The target was an HTH araC/xylS-type domain-containing protein from a Gammaproteobacteria bacterium.

Target sequence: MSSIQQLISEVDLTMLSPIQLAQEQGMSRRTLERHLQSKFAVTPLQLQHYARIKNARKILINSKQSLAAIALECGYYDQAHFNNHFKEQTGETPEAYRHRKLDRLKN

Starting antibody Fv, numbered sequentially along each chain: VH: QVQLLESGAVLARPGTSVKISCKASGFSVAFHAMHWVKQRPGQGLEWIGGNHPFFDDTMYDPKFQGRVTITADTSTSTVFMELSSLRSEDTAVYYCARLASSRLDYWGQGTLVTVSS VL: DIQMTQSPSSLSASVGDRVTITCKASQDIRKYVSWYQQKPEKAPKSLIYYTSKLADGVPSRFSGSGSGTDYTLTISSLQPEDFATYYCLQDITGPLTFGGGTKVEIK

Modelled complex:
Amino acid sequence: MSSIQQLISEVDLTMLSPIQLAQEQGMSRRTLERHLQSKFAVTPLQLQHYARIKNARKILINSKQSLAAIALECGYYDQAHFNNHFKEQTGETPEAYRHRKLDRLKN
Amino acid sequence: QVQLLESGAVLARPGTSVKISCKASGFSVAFHAMHWVKQRPGQGLEWIGGNHPFFDDTMYDPKFQGRVTITADTSTSTVFMELSSLRSEDTAVYYCARLASSRLDYWGQGTLVTVSS
Amino acid sequence: DIQMTQSPSSLSASVGDRVTITCKASQDIRKYVSWYQQKPEKAPKSLIYYTSKLADGVPSRFSGSGSGTDYTLTISSLQPEDFATYYCLQDITGPLTFGGGTKVEIK
């Protein structure tokens, strides 16, 4: 839990390319890739994709923005691409997630 | 090569708790939803709940809400399910499974929990 | 919650037979259905996902179809190793729900 959670808390992963992330961490891209693979079995690009979904999840429960608006804000080509990627990564659609979380926050 | 290895069979008394482990190899549990499925002897499959560590998201079937806790330790690549206030109908095999690409693609071998009165 | 009604609950068939198993969802699940095979004393094995996509290593005699609320698993020519119990699962929204299962037995 230690180094990847620390990395997430210290850097805005949603806005950085893999090369920019490596620069922010003071290492080459190859070194970053090796580090992430050995510790977490993830590539920098995969980590960026997961972080993008994490940001989208925050917006889904903290706002009333439409799914199309959230998709655009989070860097997706369109709502369909957002819906598909979100479902693939999380196991549920953005609409189902929002409904589930807002029902739990009831009142 | 992806593998899910569950902890050994448990014999428990009613009213106690059990905690089952599921150790993953070949992938990071931090970035996958891990689910638990119950199967009573001679009966069908029943979803219990799941957890995604990176998204810090846990979901339970209402039938188990309040009695089940699903957690993960990403440093040891292990997922846990704790079931409390055990009853005779909790006698079952419990599977952990990984969700990927809209399916439960890898399953543990199952853990038999026997609740005897 | 979405209910999955699977039929039949059991059937007897001979090697070479065409076997059809159906699942009916209580509401539209937009093709988010997967199918599993389970043999006695074994964990389930993934066969089909997103209605019709074959999981890796699954023989082509297995196929899936359907839309809306009605979904079908078909085994075009039953083999000795196909005698097992089959389950459908919807994953469009939580709680995830399985069908009741279909036991396929030797006639």

All complexes were modeled, and the binding outcomes drawn from them were predictions rather than measurements.

Round 1 tried heavy-chain F54I in CDR-H2, which was expected to hurt binding. In the starting baseline, the phenylalanine lay against target I8, Y50, A51 and K54, and its backbone hydrogen-bonded to K54. Isoleucine kept the hydrophobic character but offered a smaller, branched surface in place of a flat ring. The variant gave no reliable pose and was dropped.

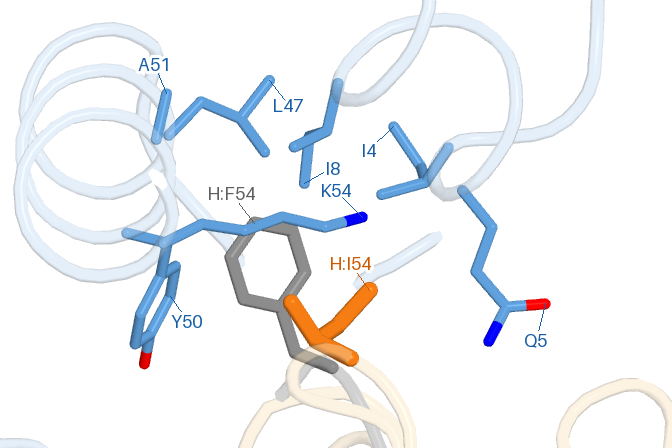
Heavy-chain F54I, with the old side chain in gray, the new one in orange and target residues including I8, Y50, A51 and K54 in blue. Only one of the repeated predictions is pictured each time, with dashes for its possible hydrogen bonds; some don't hold up in repeat predictions, and the text doesn't count them.

In round 2, heavy-chain F54K was also expected to hurt. It put a positive charge where the ring had met a largely nonpolar patch beside target K54. Poor packing and charge repulsion were both plausible, though the complex was too uncertain to show either.

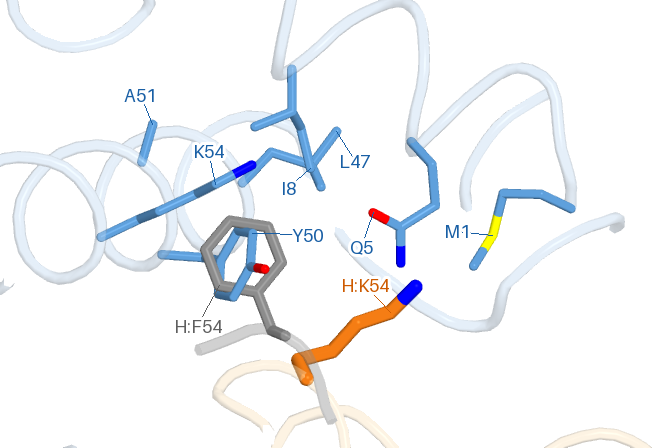
Heavy-chain F54K beside target I8, Y50, A51 and K54.

Round 3 made heavy-chain S28P in CDR-H1 and was expected to make little difference. Serine had hydrogen-bonded to the backbone of target F40, whereas proline rested against target A41. The new packing may have offset the lost bond. The baseline kept serine.

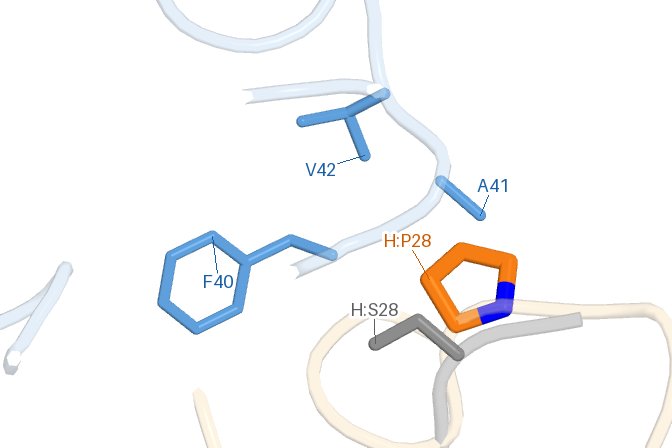
Heavy-chain S28P near target F40, A41 and V42.

Heavy-chain F54V, in round 4, was expected to hurt. Valine was probably too short to span target I8, Y50, A51 and K54 as the ring had, and no dependable pose emerged. Together with isoleucine and lysine, it suggested that this position needed an aromatic surface more than hydrophobicity or length alone.

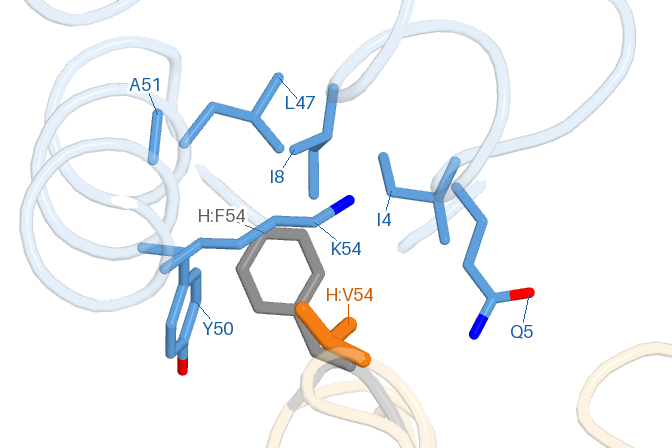
Heavy-chain F54V with target I8, L47, Y50, A51 and K54.

Round 5 moved along CDR-H2 to heavy-chain F55L, a mutation expected to hurt. The phenylalanine had nestled among target I53, K54, R57 and T90. The long carbon stems of lysine and arginine pack well against a ring face, which leucine lacks. Its own contacts could not be established, and phenylalanine stayed.

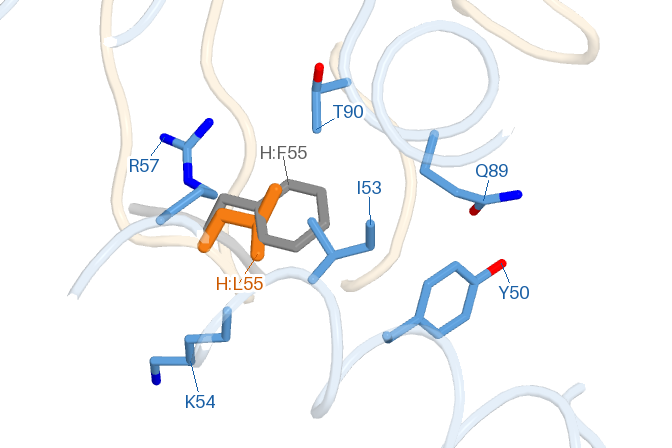
Heavy-chain F55L among target I53, K54, R57 and T90.

Round 6 tested light-chain Y32T in CDR-L1, and it was expected to hurt. Tyrosine had lain against target K87. Threonine retained a hydroxyl but probably lacked the reach to cover that lysine, although the model could not place this variant with confidence.

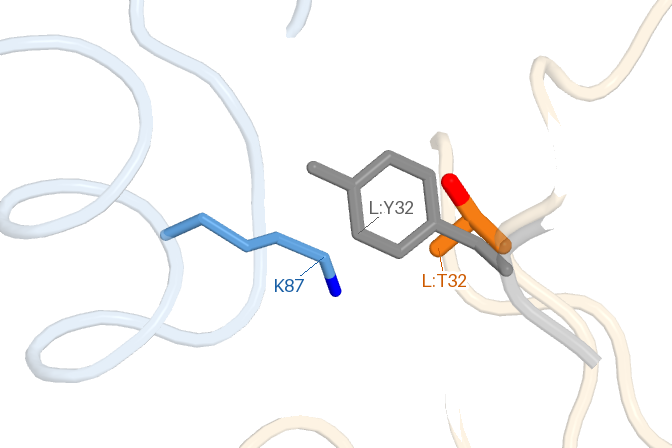
Light-chain Y32T next to target K87.

In round 7, light-chain Y32E was likewise expected to hurt. Glutamate could in principle have paired with target K87, but no trustworthy pose supported such a salt bridge. An opposite charge seemed a poor substitute for the tyrosine's packing, and the starting design remained the baseline.

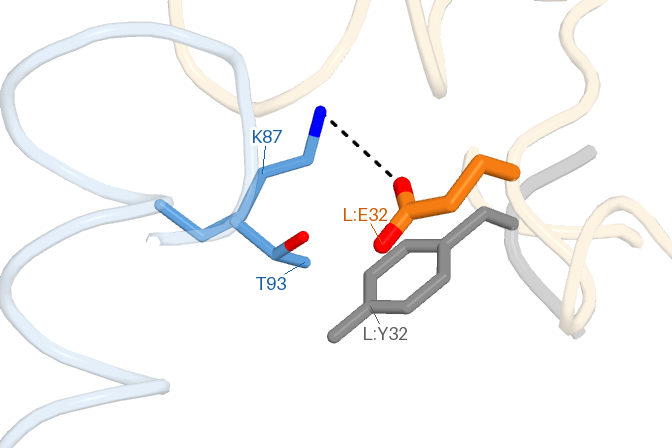
Light-chain Y32E with target K87 and T93.

Round 8 combined heavy-chain F55Y + light-chain G94L, and the pair was expected to help. The new tyrosine kept the ring's contacts with target I53, K54, R57 and T90. In CDR-L3, where glycine had made no lasting contact, leucine reached target E92 and R100, presumably meeting the nonpolar parts of their side chains. Heavy-chain S28 lost its hydrogen bond to target F40, and heavy-chain M59 came away from target R100. Both mutations entered the baseline.

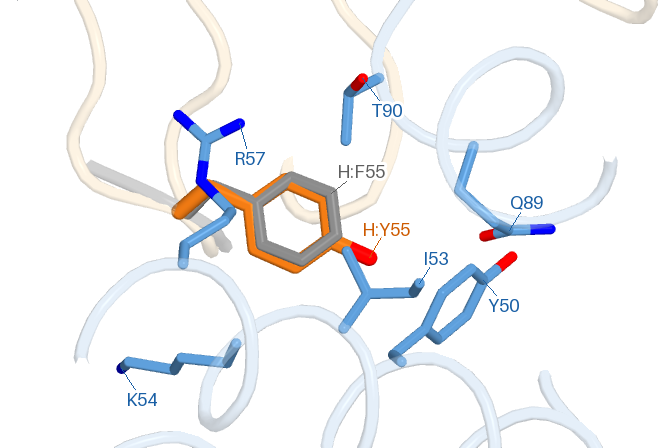
Heavy-chain F55Y amid target Y50, I53, K54, R57 and T90.

Round 9 applied the reversion heavy-chain Y55F, which was expected neither to help nor to hurt. Either ring touched target I53, K54, R57 and T90. Since removing the hydroxyl changed so little, light-chain G94L was the likely source of the preceding gain. The baseline retained tyrosine.

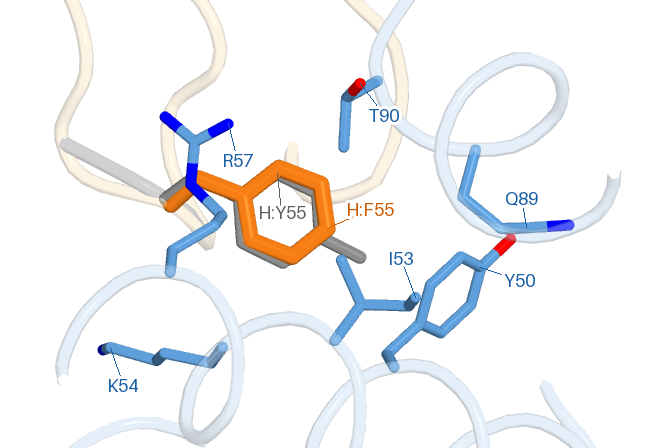
Heavy-chain Y55F against target I53, K54, R57 and T90.

Heavy-chain F54Y followed in round 10 and was expected to help. Tyrosine preserved the packing against target I8, Y50, A51 and K54, though the backbone hydrogen bond to K54 disappeared. Elsewhere, heavy-chain Y55 gained a hydrogen bond to the backbone of target Y50, heavy-chain L99 met target G91, and light-chain Y32 reached target T93. Heavy-chain S102 lost its bond to target K87. The benefit may have come from keeping the ring while reseating the interface. The mutation was carried forward.

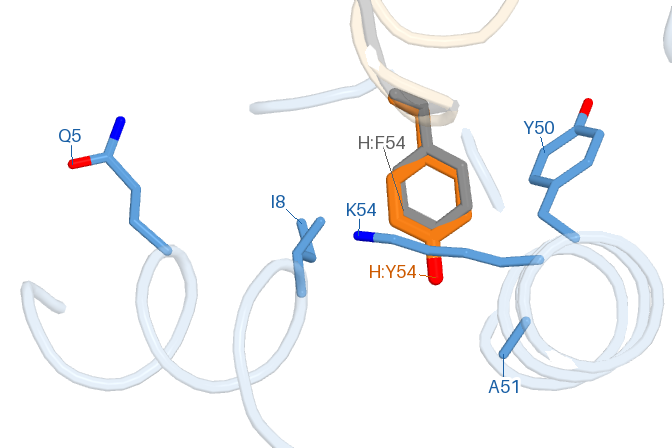
Heavy-chain F54Y alongside target I8, Y50, A51 and K54.

Round 11 paired heavy-chain D57G + light-chain D91Y, which was expected to hurt severely. Heavy-chain D57, in CDR-H2, had formed salt bridges with target R57, R100 and K101, despite the nearby like charge of target E92. Light-chain D91, in CDR-L3, had held target K87 through a salt bridge and a backbone hydrogen bond. The variant had no credible pose. Removing acids that faced basic residues was a likely cause, but the blame could not be divided between the mutations.

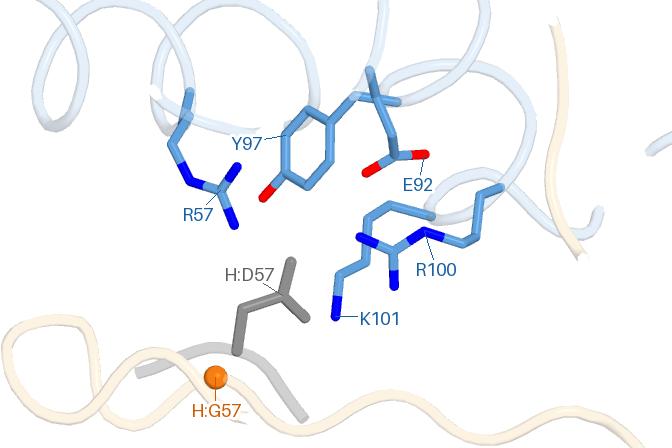
Heavy-chain D57G laid onto the earlier design's pose, with target R57, E92, R100 and K101.

Round 12 repeated light-chain Y32T on the updated baseline, where it was expected to hurt greatly. Tyrosine had covered target K87 and T93, while threonine only grazed K87. Also lost were the salt bridge from light-chain R30 to target E95, the hydrogen bond from heavy-chain Y55 to target Y50, and the contact of heavy-chain L99 with target G91. The ring appeared to steady both chains on the target, and it was kept.

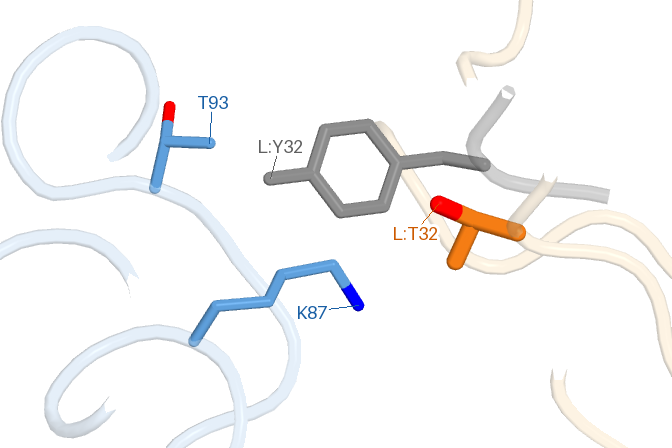
Light-chain Y32T facing target K87 and T93.

In round 13, heavy-chain Y54V + light-chain D91E was expected to hurt badly. Valine merely brushed target I4, Q5, I8 and K54, giving up the ring's packing. Glutamate kept the negative charge but only skimmed target K87 and G91, without the aspartate's salt bridge or backbone bond. Heavy-chain S28 and F31 left target F40, and F31 also left target L47. New contacts, including hydrogen bonds from heavy-chain H52 and P53 to target Q89 and Q5, respectively, evidently did not compensate. The glutamate's own effect was not isolated, and neither mutation was kept.

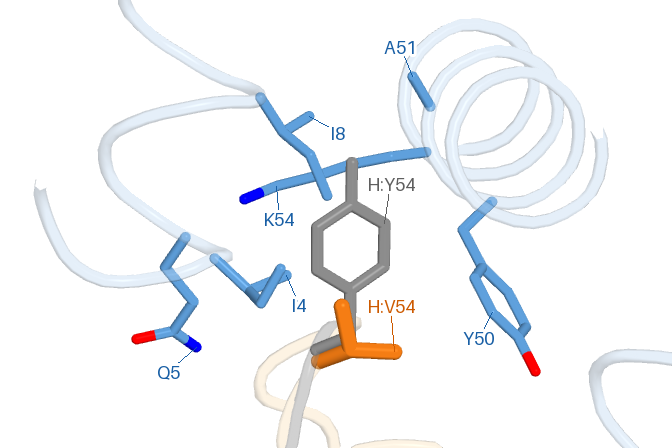
Heavy-chain Y54V near target I4, Q5, I8, Y50 and K54.

Round 14 introduced heavy-chain H52F in CDR-H2, and it was expected to help substantially. Histidine had made only glancing contact with target Q89, whereas phenylalanine settled against target Y50 and T90. Target Y50 also gained packing from heavy-chain Y55 and a hydrogen bond with the backbone of heavy-chain F31. Heavy-chain Y54, D57 and L99 gave up packing against target I8, R57 and G91, respectively. The larger, less polar ring seemed to draw the interface together around target Y50, and this design became the baseline.

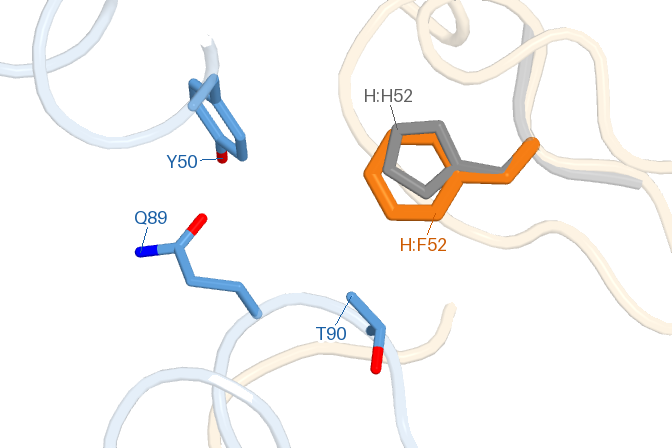
Heavy-chain H52F with target Y50, Q89 and T90.

Light-chain D91T, in round 15, was expected to hurt sharply. Threonine preserved the backbone hydrogen bond to target K87 but could not form the salt bridge, which pointed to the charge as important. Heavy-chain Y54 also lost the hydrogen bond and packing it made with target D12 in the baseline. Heavy-chain F31 and Y54 picked up target I8, and heavy-chain S101 bonded to target E88, apparently without making up the loss. Aspartate stayed.

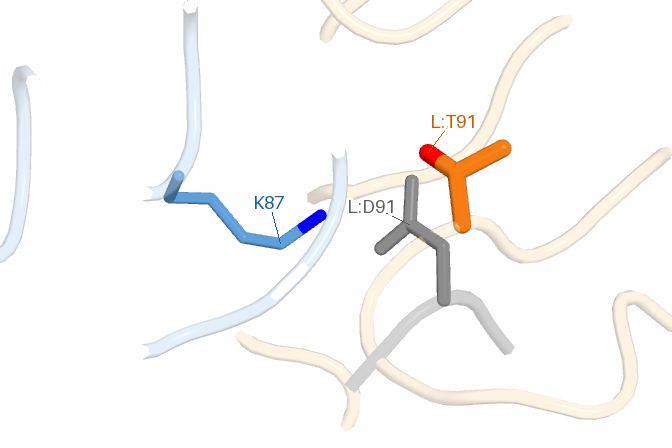
Light-chain D91T beside target K87.

Round 16 tried heavy-chain S28R, which was expected to hurt. Serine had rested against target F40, and arginine touched both F40 and A41. However, heavy-chain Y54 lost its hold on target D12 and its backbone bond to target K54. The bulkier residue may have won local contact at the cost of shifting CDR-H2, and it was not adopted.

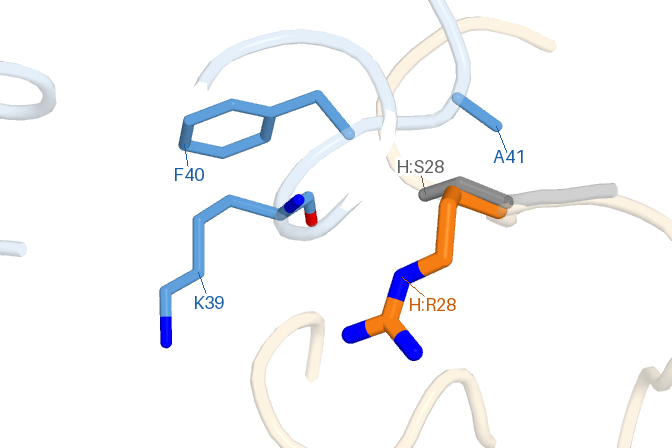
Heavy-chain S28R next to target K39, F40 and A41.

In round 17, heavy-chain Y55R was expected to hurt a great deal. Tyrosine had fitted among target Y50, I53, K54, R57 and T90 while hydrogen-bonding to the Y50 backbone. Arginine removed the ring and probably brought a positive charge close to target K54 and R57, though no reliable pose was available to confirm this. The baseline was unchanged.

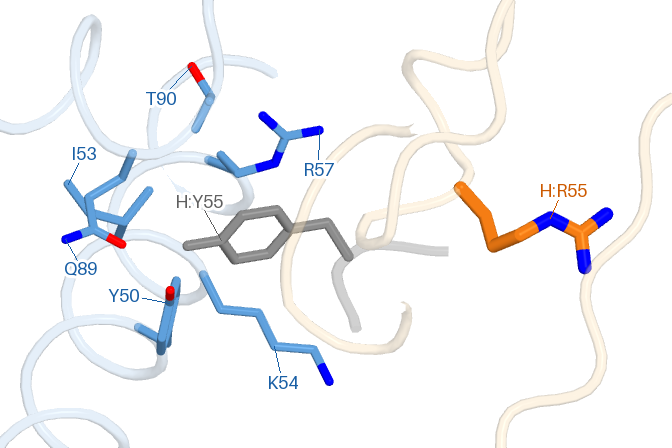
Heavy-chain Y55R laid onto the earlier design's pose, with target Y50, I53, K54, R57 and T90.

Round 18 combined heavy-chain S28H + heavy-chain Y55W, a pairing expected to hurt severely. Serine had touched target F40 and tyrosine had occupied the site between target Y50 and R57, but neither replacement could be placed with confidence. Tryptophan may have been too bulky, and it lacked tyrosine's hydroxyl, but histidine could also have contributed. Both were discarded.

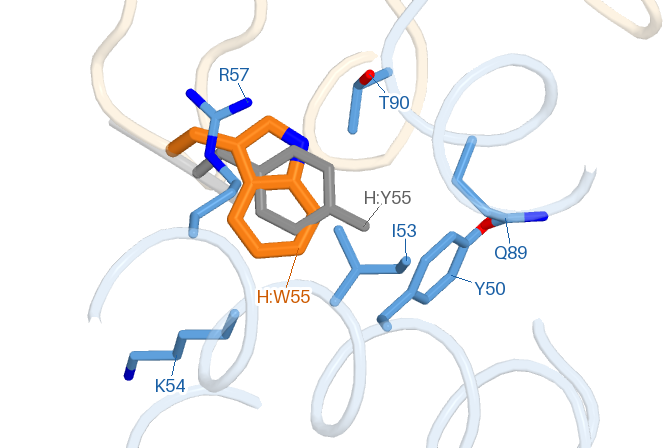
Heavy-chain Y55W among target Y50, I53, K54, R57 and T90.

The best design was the round 14 baseline, carrying heavy-chain H52F + F54Y + F55Y and light-chain G94L. Together, these mutations were expected to help greatly relative to the start.

Final design: VH: QVQLLESGAVLARPGTSVKISCKASGFSVAFHAMHWVKQRPGQGLEWIGGNFPYYDDTMYDPKFQGRVTITADTSTSTVFMELSSLRSEDTAVYYCARLASSRLDYWGQGTLVTVSS VL: DIQMTQSPSSLSASVGDRVTITCKASQDIRKYVSWYQQKPEKAPKSLIYYTSKLADGVPSRFSGSGSGTDYTLTISSLQPEDFATYYCLQDITLPLTFGGGTKVEIK

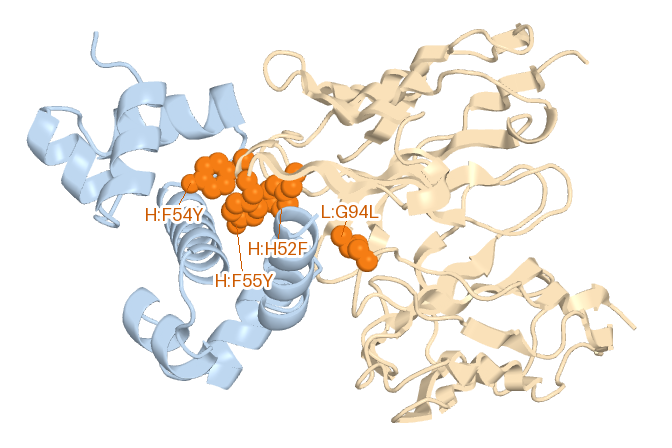
The whole final complex, with the target in pale blue, the binder in pale orange and the side chains that differ from the start as orange spheres.

Against this target, the predictions favored an aromatic cluster around target Y50, made of heavy-chain F31, F52, Y54 and Y55. Heavy-chain position 52 did much better with phenylalanine than histidine. Position 54 did best with tyrosine, which in the final model also hydrogen-bonded to target D12, while position 55 accepted phenylalanine and tyrosine about equally when they were compared.

Beside that cluster, the predictions favored acids opposite the target's basic residues: light-chain D91 at target K87 and, on less direct evidence, heavy-chain D57 at target R57, R100 and K101. Charged target residues also served as packing surfaces, with K87 suiting tyrosine at light-chain position 32, and E92 and R100 suiting leucine at light-chain position 94.

The changes to avoid were nonaromatic residues at heavy-chain positions 54 and 55 or light-chain position 32, positive charge near target K54 and R57, and loss of the interface aspartates. Heavy-chain position 28 tolerated proline but gained nothing from it and fared worse with arginine, so the predictions favored keeping it small.